# Reshaping a minibinder's interface with MsrB

The surface this binder covered on peptide methionine sulfoxide reductase MsrB consisted mostly of loops, with aromatic and methionine side chains set among positive charges.

Target sequence: MAERMTKSDAEWRAKLTPEQYKVTRQHGTERAASSPLNDEKREGVFACVCCGAPLFASDAKYDSGSGWPSFTAPVEKEAITTHQDHSFMMNRTEVRCARCDAHLGHVFPDGPRPAGLRYCMNGVALDFKPSAAK

Starting binder, 93 residues: SIKEDKEMLEKMKLYVRLKAEKISPEEVLELLLDGGAVLIMEPPRDAKTAAKLFEKMEKKIKKTGAEKDKKKMVEFFEEAVDDFLEHLKKNHQ

Here is the predicted structure of the unmutated complex.
């Protein structure tokens, strides 16, 4: 289990790019189709851009057609937390990094079977680490 | 269903109208773009149509210089949402 990581807003602003900060710390959403991670097909792990905790693996990634990197499951249930999001008067389920509370995106029940889940993540919130070590 | 889609879209317009009163014009534009993203990513998804309508909305805001006019920006958003509903109705008949 990873120990929780807490930083002030000023510390996060110094560590992150403006877009990373806006998405992960201010609950922003990147534009559809803007992340190169949409097309990332290599084997590896998608880690939290803020704290480096592993979140999603390439074997759970699939092309949802939405324009955002999409996954059927996290690397383990404890990697993320879920929170009710009532913005736009809708019932969405927000997904955050369990270690540092970074906003990652939302999870929907319209994913491929058998899981039925679509973790729709902002690519700017993820740092891809290919499994091929050199 | 169309009835459920209409209810969702009406709630979304209400949320945006109320929220926009409390934030700056720059934040309103971000709110409207976030609303468009919801329609692209959520059921009932028609991501291509939604993306086109909200791209058109953003271009209209910028072309008319409405970035400093919160009320006008919200009206353009409501127009884009209404156009999306009309698209859904035509494709269900």
């Amino acid at each position: 289990m990873a120990e929780r990581m807490t930083k002030s807003d000023a510390e996060w602003r110094a560590k992150l790019t403006p877009e990373q900060y806006k998405v992960t710390r201010q609950h922003g959403t990147e534009r559809a189709a803007s992340s190169p991670l949409n097309d990332e097909k290599r084997e590896g792990v998608f880690a939290c851009v803020c704290c480096g905790a592993p979140l999603f693996a390439s074997d759970a990634k699939y092309d949802s057609g939405s324009g955002w990197p999409s996954f059927t499951a996290p690397v383990e249930k404890e990697a993320i937390t879920t929170h009710q999001d009532h913005s736009f008067m809708m019932n969405r389920t927000e997904v955050r990094c369990a270690r540092c509370d970074a906003h990652l995106g939302h999870v929907f029940p319209d994913g491929p079977r058998p899981a039925g889940l679509r973790y729709c993540m902002n690519g700017v919130a993820l740092d891809f680490k290919p499994s091929a070590a050199k | 269903s169309i009835k459920e889609d209409k209810e969702m879209l009406e709630k979304m317009k209400l949320y945006v109208r109320l929220k926009a009163e409390k934030i700056s014009p720059e934040e309103v534009l971000e709110l409207l773009l976030d609303g468009g993203a919801v329609l692209i990513m959520e059921p009932p998804r028609d991501a291509k149509t939604a993306a086109k309508l909200f791209e058109k909305m953003e271009k209209k805001i910028k072309k008319t210089g409405a970035e400093k006019d919160k009320k006008k920006m919200v009206e353009f958003f409501e127009e884009a949402v209404d156009d999306f509903l009309e698209h859904l109705k035509k494709n269900h008949q």

Binder helices 1 and 2 flanked the target's F88, M89 and M90. The end of helix 2 and the following loop lay against target W68 and F108, while helix 3 faced target R31.

All structures and binding effects here are computed estimates that only experiments could confirm. Each step applied swaps to the best binder design so far and was judged against it.

## The end of helix 2 and its neighbors

The first step, A37W+M41L, strongly underperformed in silico. Binder A37 had rested against target T29 and W68, while M41 reached target W68, F108 and C120. The variant could not be placed reliably. Tryptophan may have crowded alanine's space, or branched leucine may have fitted less well than flexible methionine.

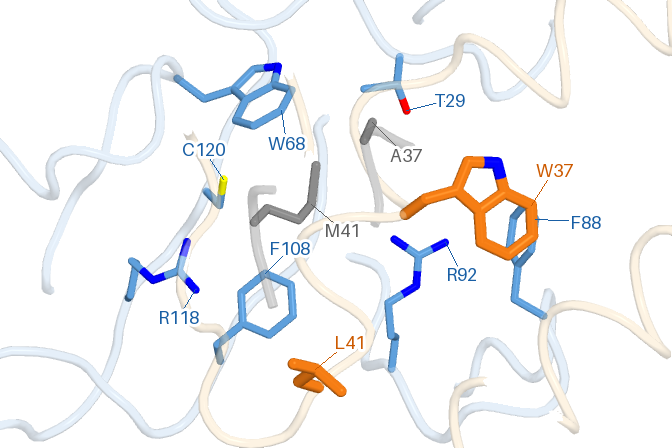
A37W+M41L laid onto the earlier pose near target T29, W68 and F108, with old side chains gray, new ones orange and target residues blue. The close-ups each come from a single predicted structure, whose polar contacts are dashed; some don't hold up in repeat predictions, and the text doesn't count them.

L14F+E42A was computed to be unfavorable. In helix 1, phenylalanine only grazed target M89, which leucine had pressed against. In the loop, alanine gave up glutamate's contacts with target M90, R92 and F108 and just brushed R118. The binder also shifted, perhaps because this packing was lost.

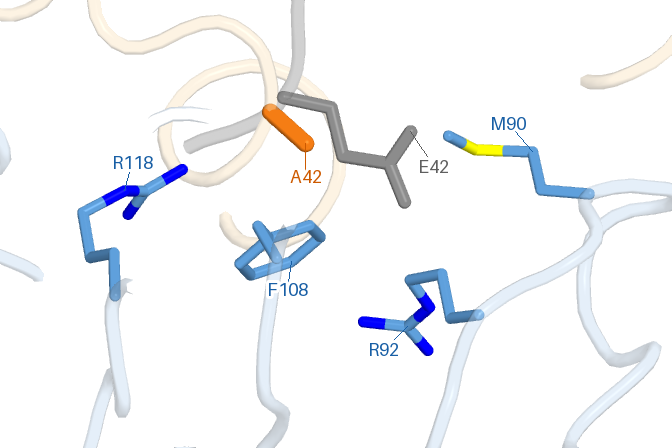
E42A with target M90, R92, F108 and R118.

For M12P+L32V+E42F, the predicted effect was strongly negative, and no dependable binding mode emerged. Binder M12 had touched target F88, whereas L32 had no steady partner. Proline disrupts helical hydrogen bonding, making it a suspect, but the three swaps could not be separated.

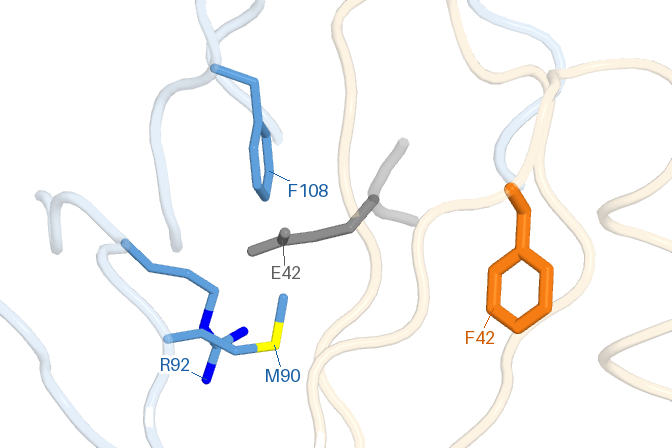
E42F laid onto the earlier pose near target M90, R92 and F108.

D5N+V38A+E55D outperformed the starting design in silico and was carried forward. Alanine at 38, in helix 2, kept valine's contact with target M90 but no longer reached F88. In helix 3, D55 formed a salt bridge with target R31 that E55 had not, while position 5 stayed clear of the target. Either the smaller side chain or the new charge pair may have helped.

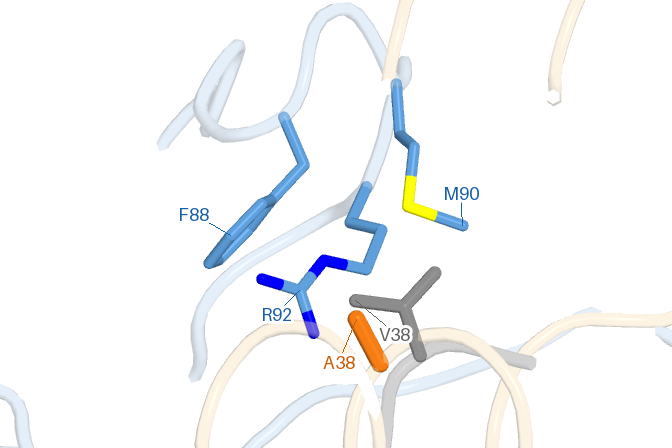
V38A with target F88, M90 and R92.

## Around the target's T29, F88 and M90

D34H+E58D was computed to be highly unfavorable. Histidine kept aspartate's contact with target F88, reached G28 and T29, and hydrogen-bonded to the T29 backbone. Binder D58 preserved the salt bridge to target R31, and binder L33 also reached that arginine, though binder Y15 lost target S87. These mostly added contacts did not explain the result.

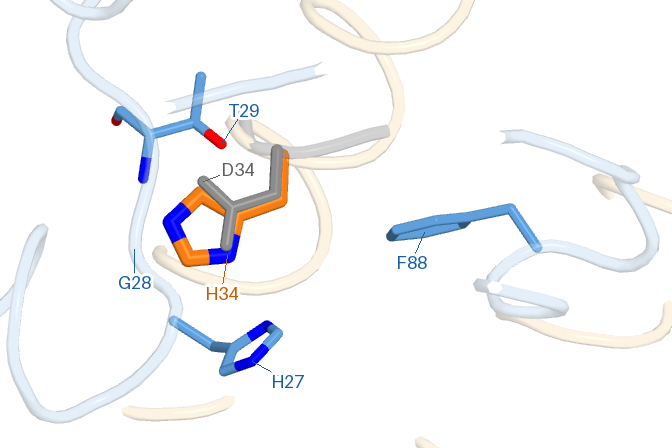
D34H with target H27, G28, T29 and F88.

M12P alone underperformed badly in silico, leaving the binder's position uncertain. Proline removed the methionine that lay against target F88. Lacking a backbone NH, it probably also distorted helix 1, which presented several other contacting side chains.

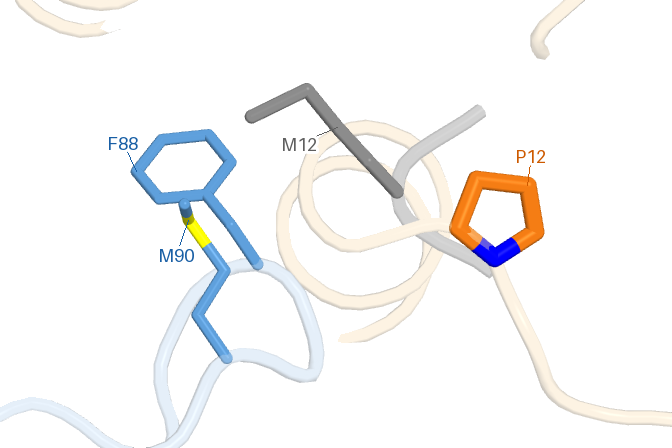
M12P laid onto the earlier pose near target F88 and M90.

With E42F+M73A the predicted effect was positive, and both swaps were kept. Glutamate at 42 had by then been touching only target M90. Phenylalanine reached R92 and F108 too, and binder M12 gained target M90. An aromatic ring suits such a site, since it can lie against both greasy groups and arginine's flat tip. Position 73, in helix 4, made no steady contact, although its contribution could not be excluded.

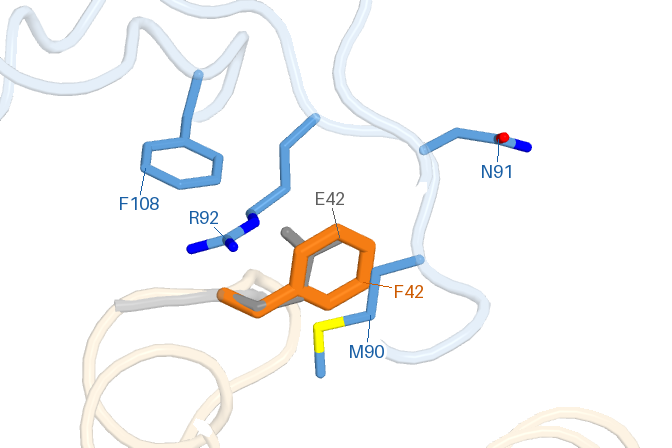
E42F with target M90, N91, R92 and F108.

E4K+M12P was computed to be very unfavorable, with no trustworthy pose. Binder E4 had no steady contact to lose, but M12 had spanned target F88 and M90. The proline probably sufficed to explain the loss.

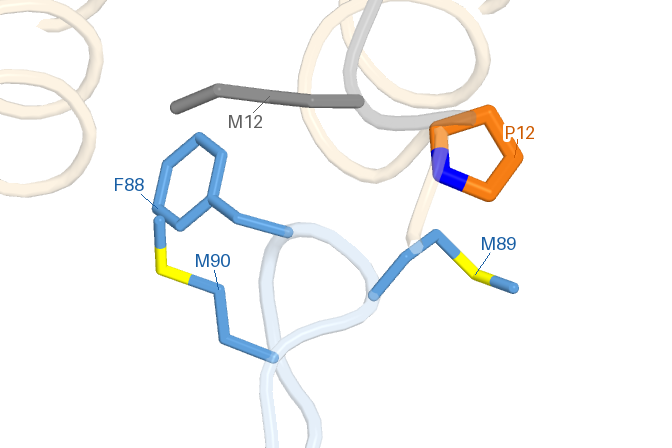
M12P laid onto the earlier pose near target F88, M89 and M90.

Tried alone on this newer design, M12P had a strongly negative predicted effect. The binder again lacked a reliable placement, so the phenylalanine at 42 had not compensated for proline in helix 1.

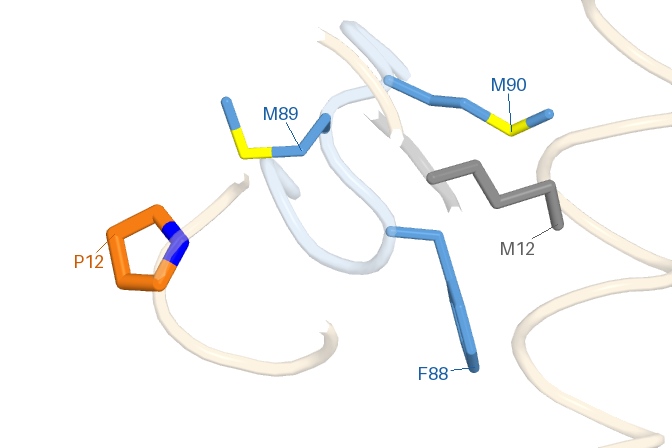
M12P laid onto the earlier pose beside target F88, M89 and M90.

## The turn out of helix 2 and its flanking contacts

L39Y+F42Y underperformed in silico. Tyrosine at 39 made only glancing contact with target M90, where leucine had nestled, and tyrosine at 42 kept target M90 and F108 but lost R92. Binder M8 and M12 came away from target M90, and I40 from target A32, although M41 gained target H106 and C120. The extra bulk may have loosened the fit around M90.

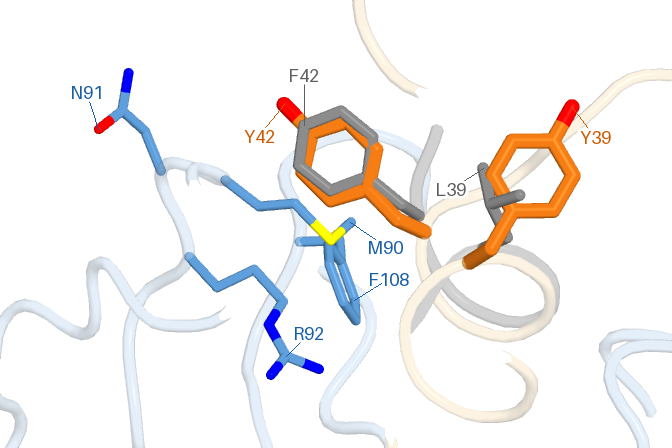
L39Y+F42Y with target M90, N91, R92 and F108.

The predicted effect of A38V+M41E+F42E was sharply negative. Valine regained target F88. E41 kept methionine's contacts with target W68 and F108 and added a salt bridge to R92, but E42 held only F108, losing M90 and R92. The cost of pulling charged groups from water into a largely nonpolar patch plausibly outweighed the bridge.

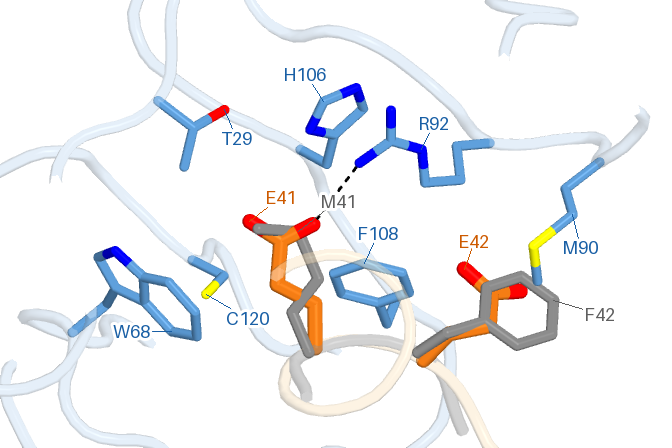
M41E+F42E with target W68, M90, R92 and F108.

K11E+L39S was computed to be highly unfavorable and gave no credible complex. Binder K11 had leaned on target M89, and L39 on target M90. Both replacements were shorter and offered less hydrocarbon to these methionines, and K11E also reversed a charge.

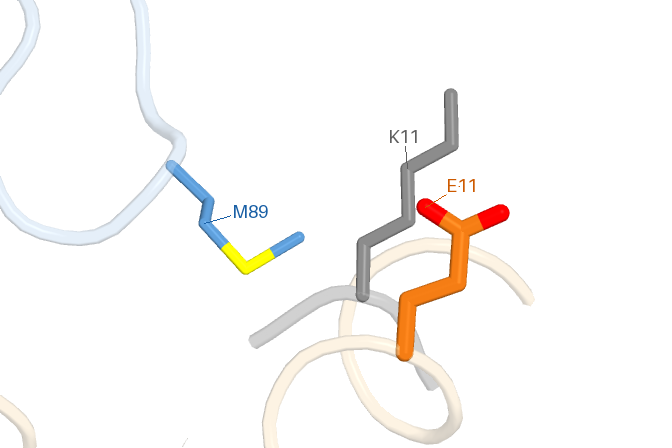
K11E laid out beside target M89.

M12Y+I40T+E58A underperformed by a wide margin in silico, and its pose was unresolved. It put a rigid ring where methionine had met target F88 and M90, made the contact with target A32 and W68 more polar, and removed an acid paired with target R31. Any of these could have been responsible.

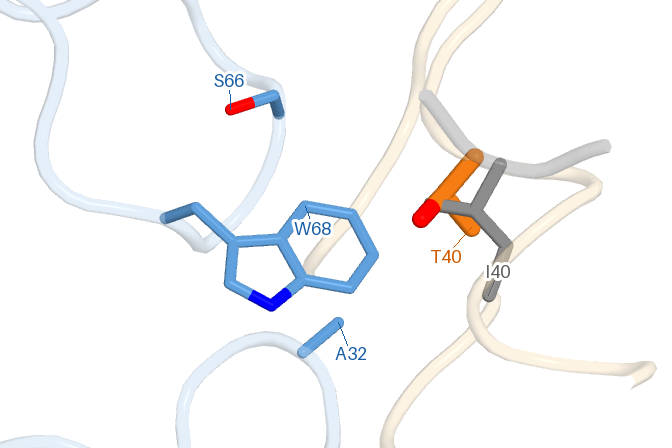
I40T with target A32, S66 and W68.

## The middle of helix 2 and the binder's loop

D34E was computed to be favorable and joined the best design so far. Aspartate had touched only target F88. Glutamate, one methylene longer, also reached G28 and T29 and hydrogen-bonded to both the backbone and side chain of T29. With the charge unchanged and no accompanying swap, reach was the likely advantage. Histidine had made the backbone bond too, but not the side-chain bond, and its effect was entangled with E58D.

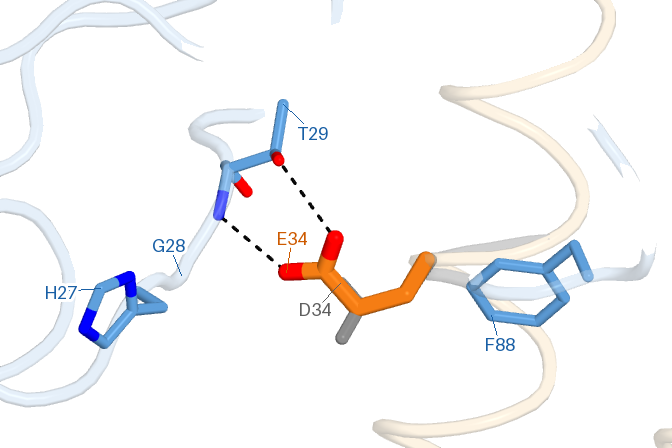
D34E with target H27, G28, T29 and F88.

M41E+F42E had a negative predicted effect. E41 retained methionine's contacts, including the backbone hydrogen bond to target R118, and added a salt bridge to target R92 and a hydrogen bond to H106. However, E42 lost target R92 and F108, and binder M12 lost target M90. New polar bonds again seemed a poor trade for hydrophobic coverage.

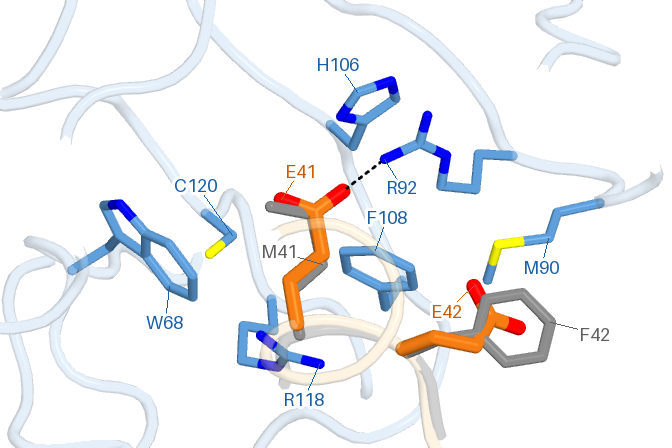
M41E+F42E with target W68, M90, R92, H106 and F108.

F42Y+R45L outperformed the best design so far in silico and was adopted. Tyrosine retained phenylalanine's contacts with target M90, R92 and F108. Leucine settled against target S64, S66 and R118, where arginine had found no steady partner and may have been repelled by R118. Binder Y15 lost target S87, and D55 lost its bridge to target R31. The new leucine contacts were a plausible source of the gain, though neither swap was tested alone. Tyrosine's fit here also suggested that L39Y had caused the earlier paired loss.

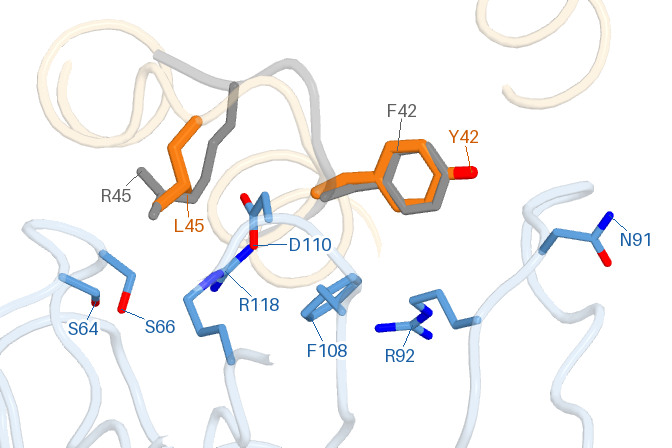
F42Y+R45L with target S64, S66, R92, F108 and R118.

## What the target wants

That last design was the best overall, far outperforming the start in silico with a confidently predicted interface. It carried D5N, D34E, V38A, E42Y, R45L, E55D and M73A.

Final sequence: SIKENKEMLEKMKLYVRLKAEKISPEEVLELLLEGGAALIMYPPLDAKTAAKLFDKMEKKIKKTGAEKDKKKAVEFFEEAVDDFLEHLKKNHQ

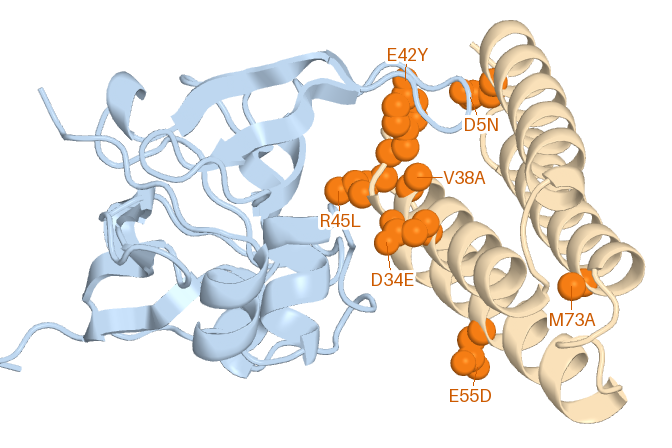
The whole final complex, with the target pale blue, the binder pale orange and side chains that differ from the start as orange spheres.

The predictions favor an unbroken helix 1 and nonpolar packing around target F88, M89 and M90, supplied by binder M8, M12, Y15, L39 and the hydrocarbon stem of K11. They favor an aromatic ring at binder 42 against target M90, R92 and F108, with binder I40 and M41 covering target W68. Small residues at binder 37 and 38 and leucine at 45 also suited the models, though these preferences came from combined swaps.

Among polar contacts, the clearest predicted gain was glutamate at binder 34, long enough to hydrogen-bond with target T29. Binder E30 and E58 paired with target K22 and R31 at the edges.

The predictions argue most firmly against proline at binder 12 and paired acids at 41 and 42, and more tentatively against bulk at 37 or tyrosine or serine at 39. Extra salt bridges and hydrogen bonds did not make up for lost nonpolar packing in these models.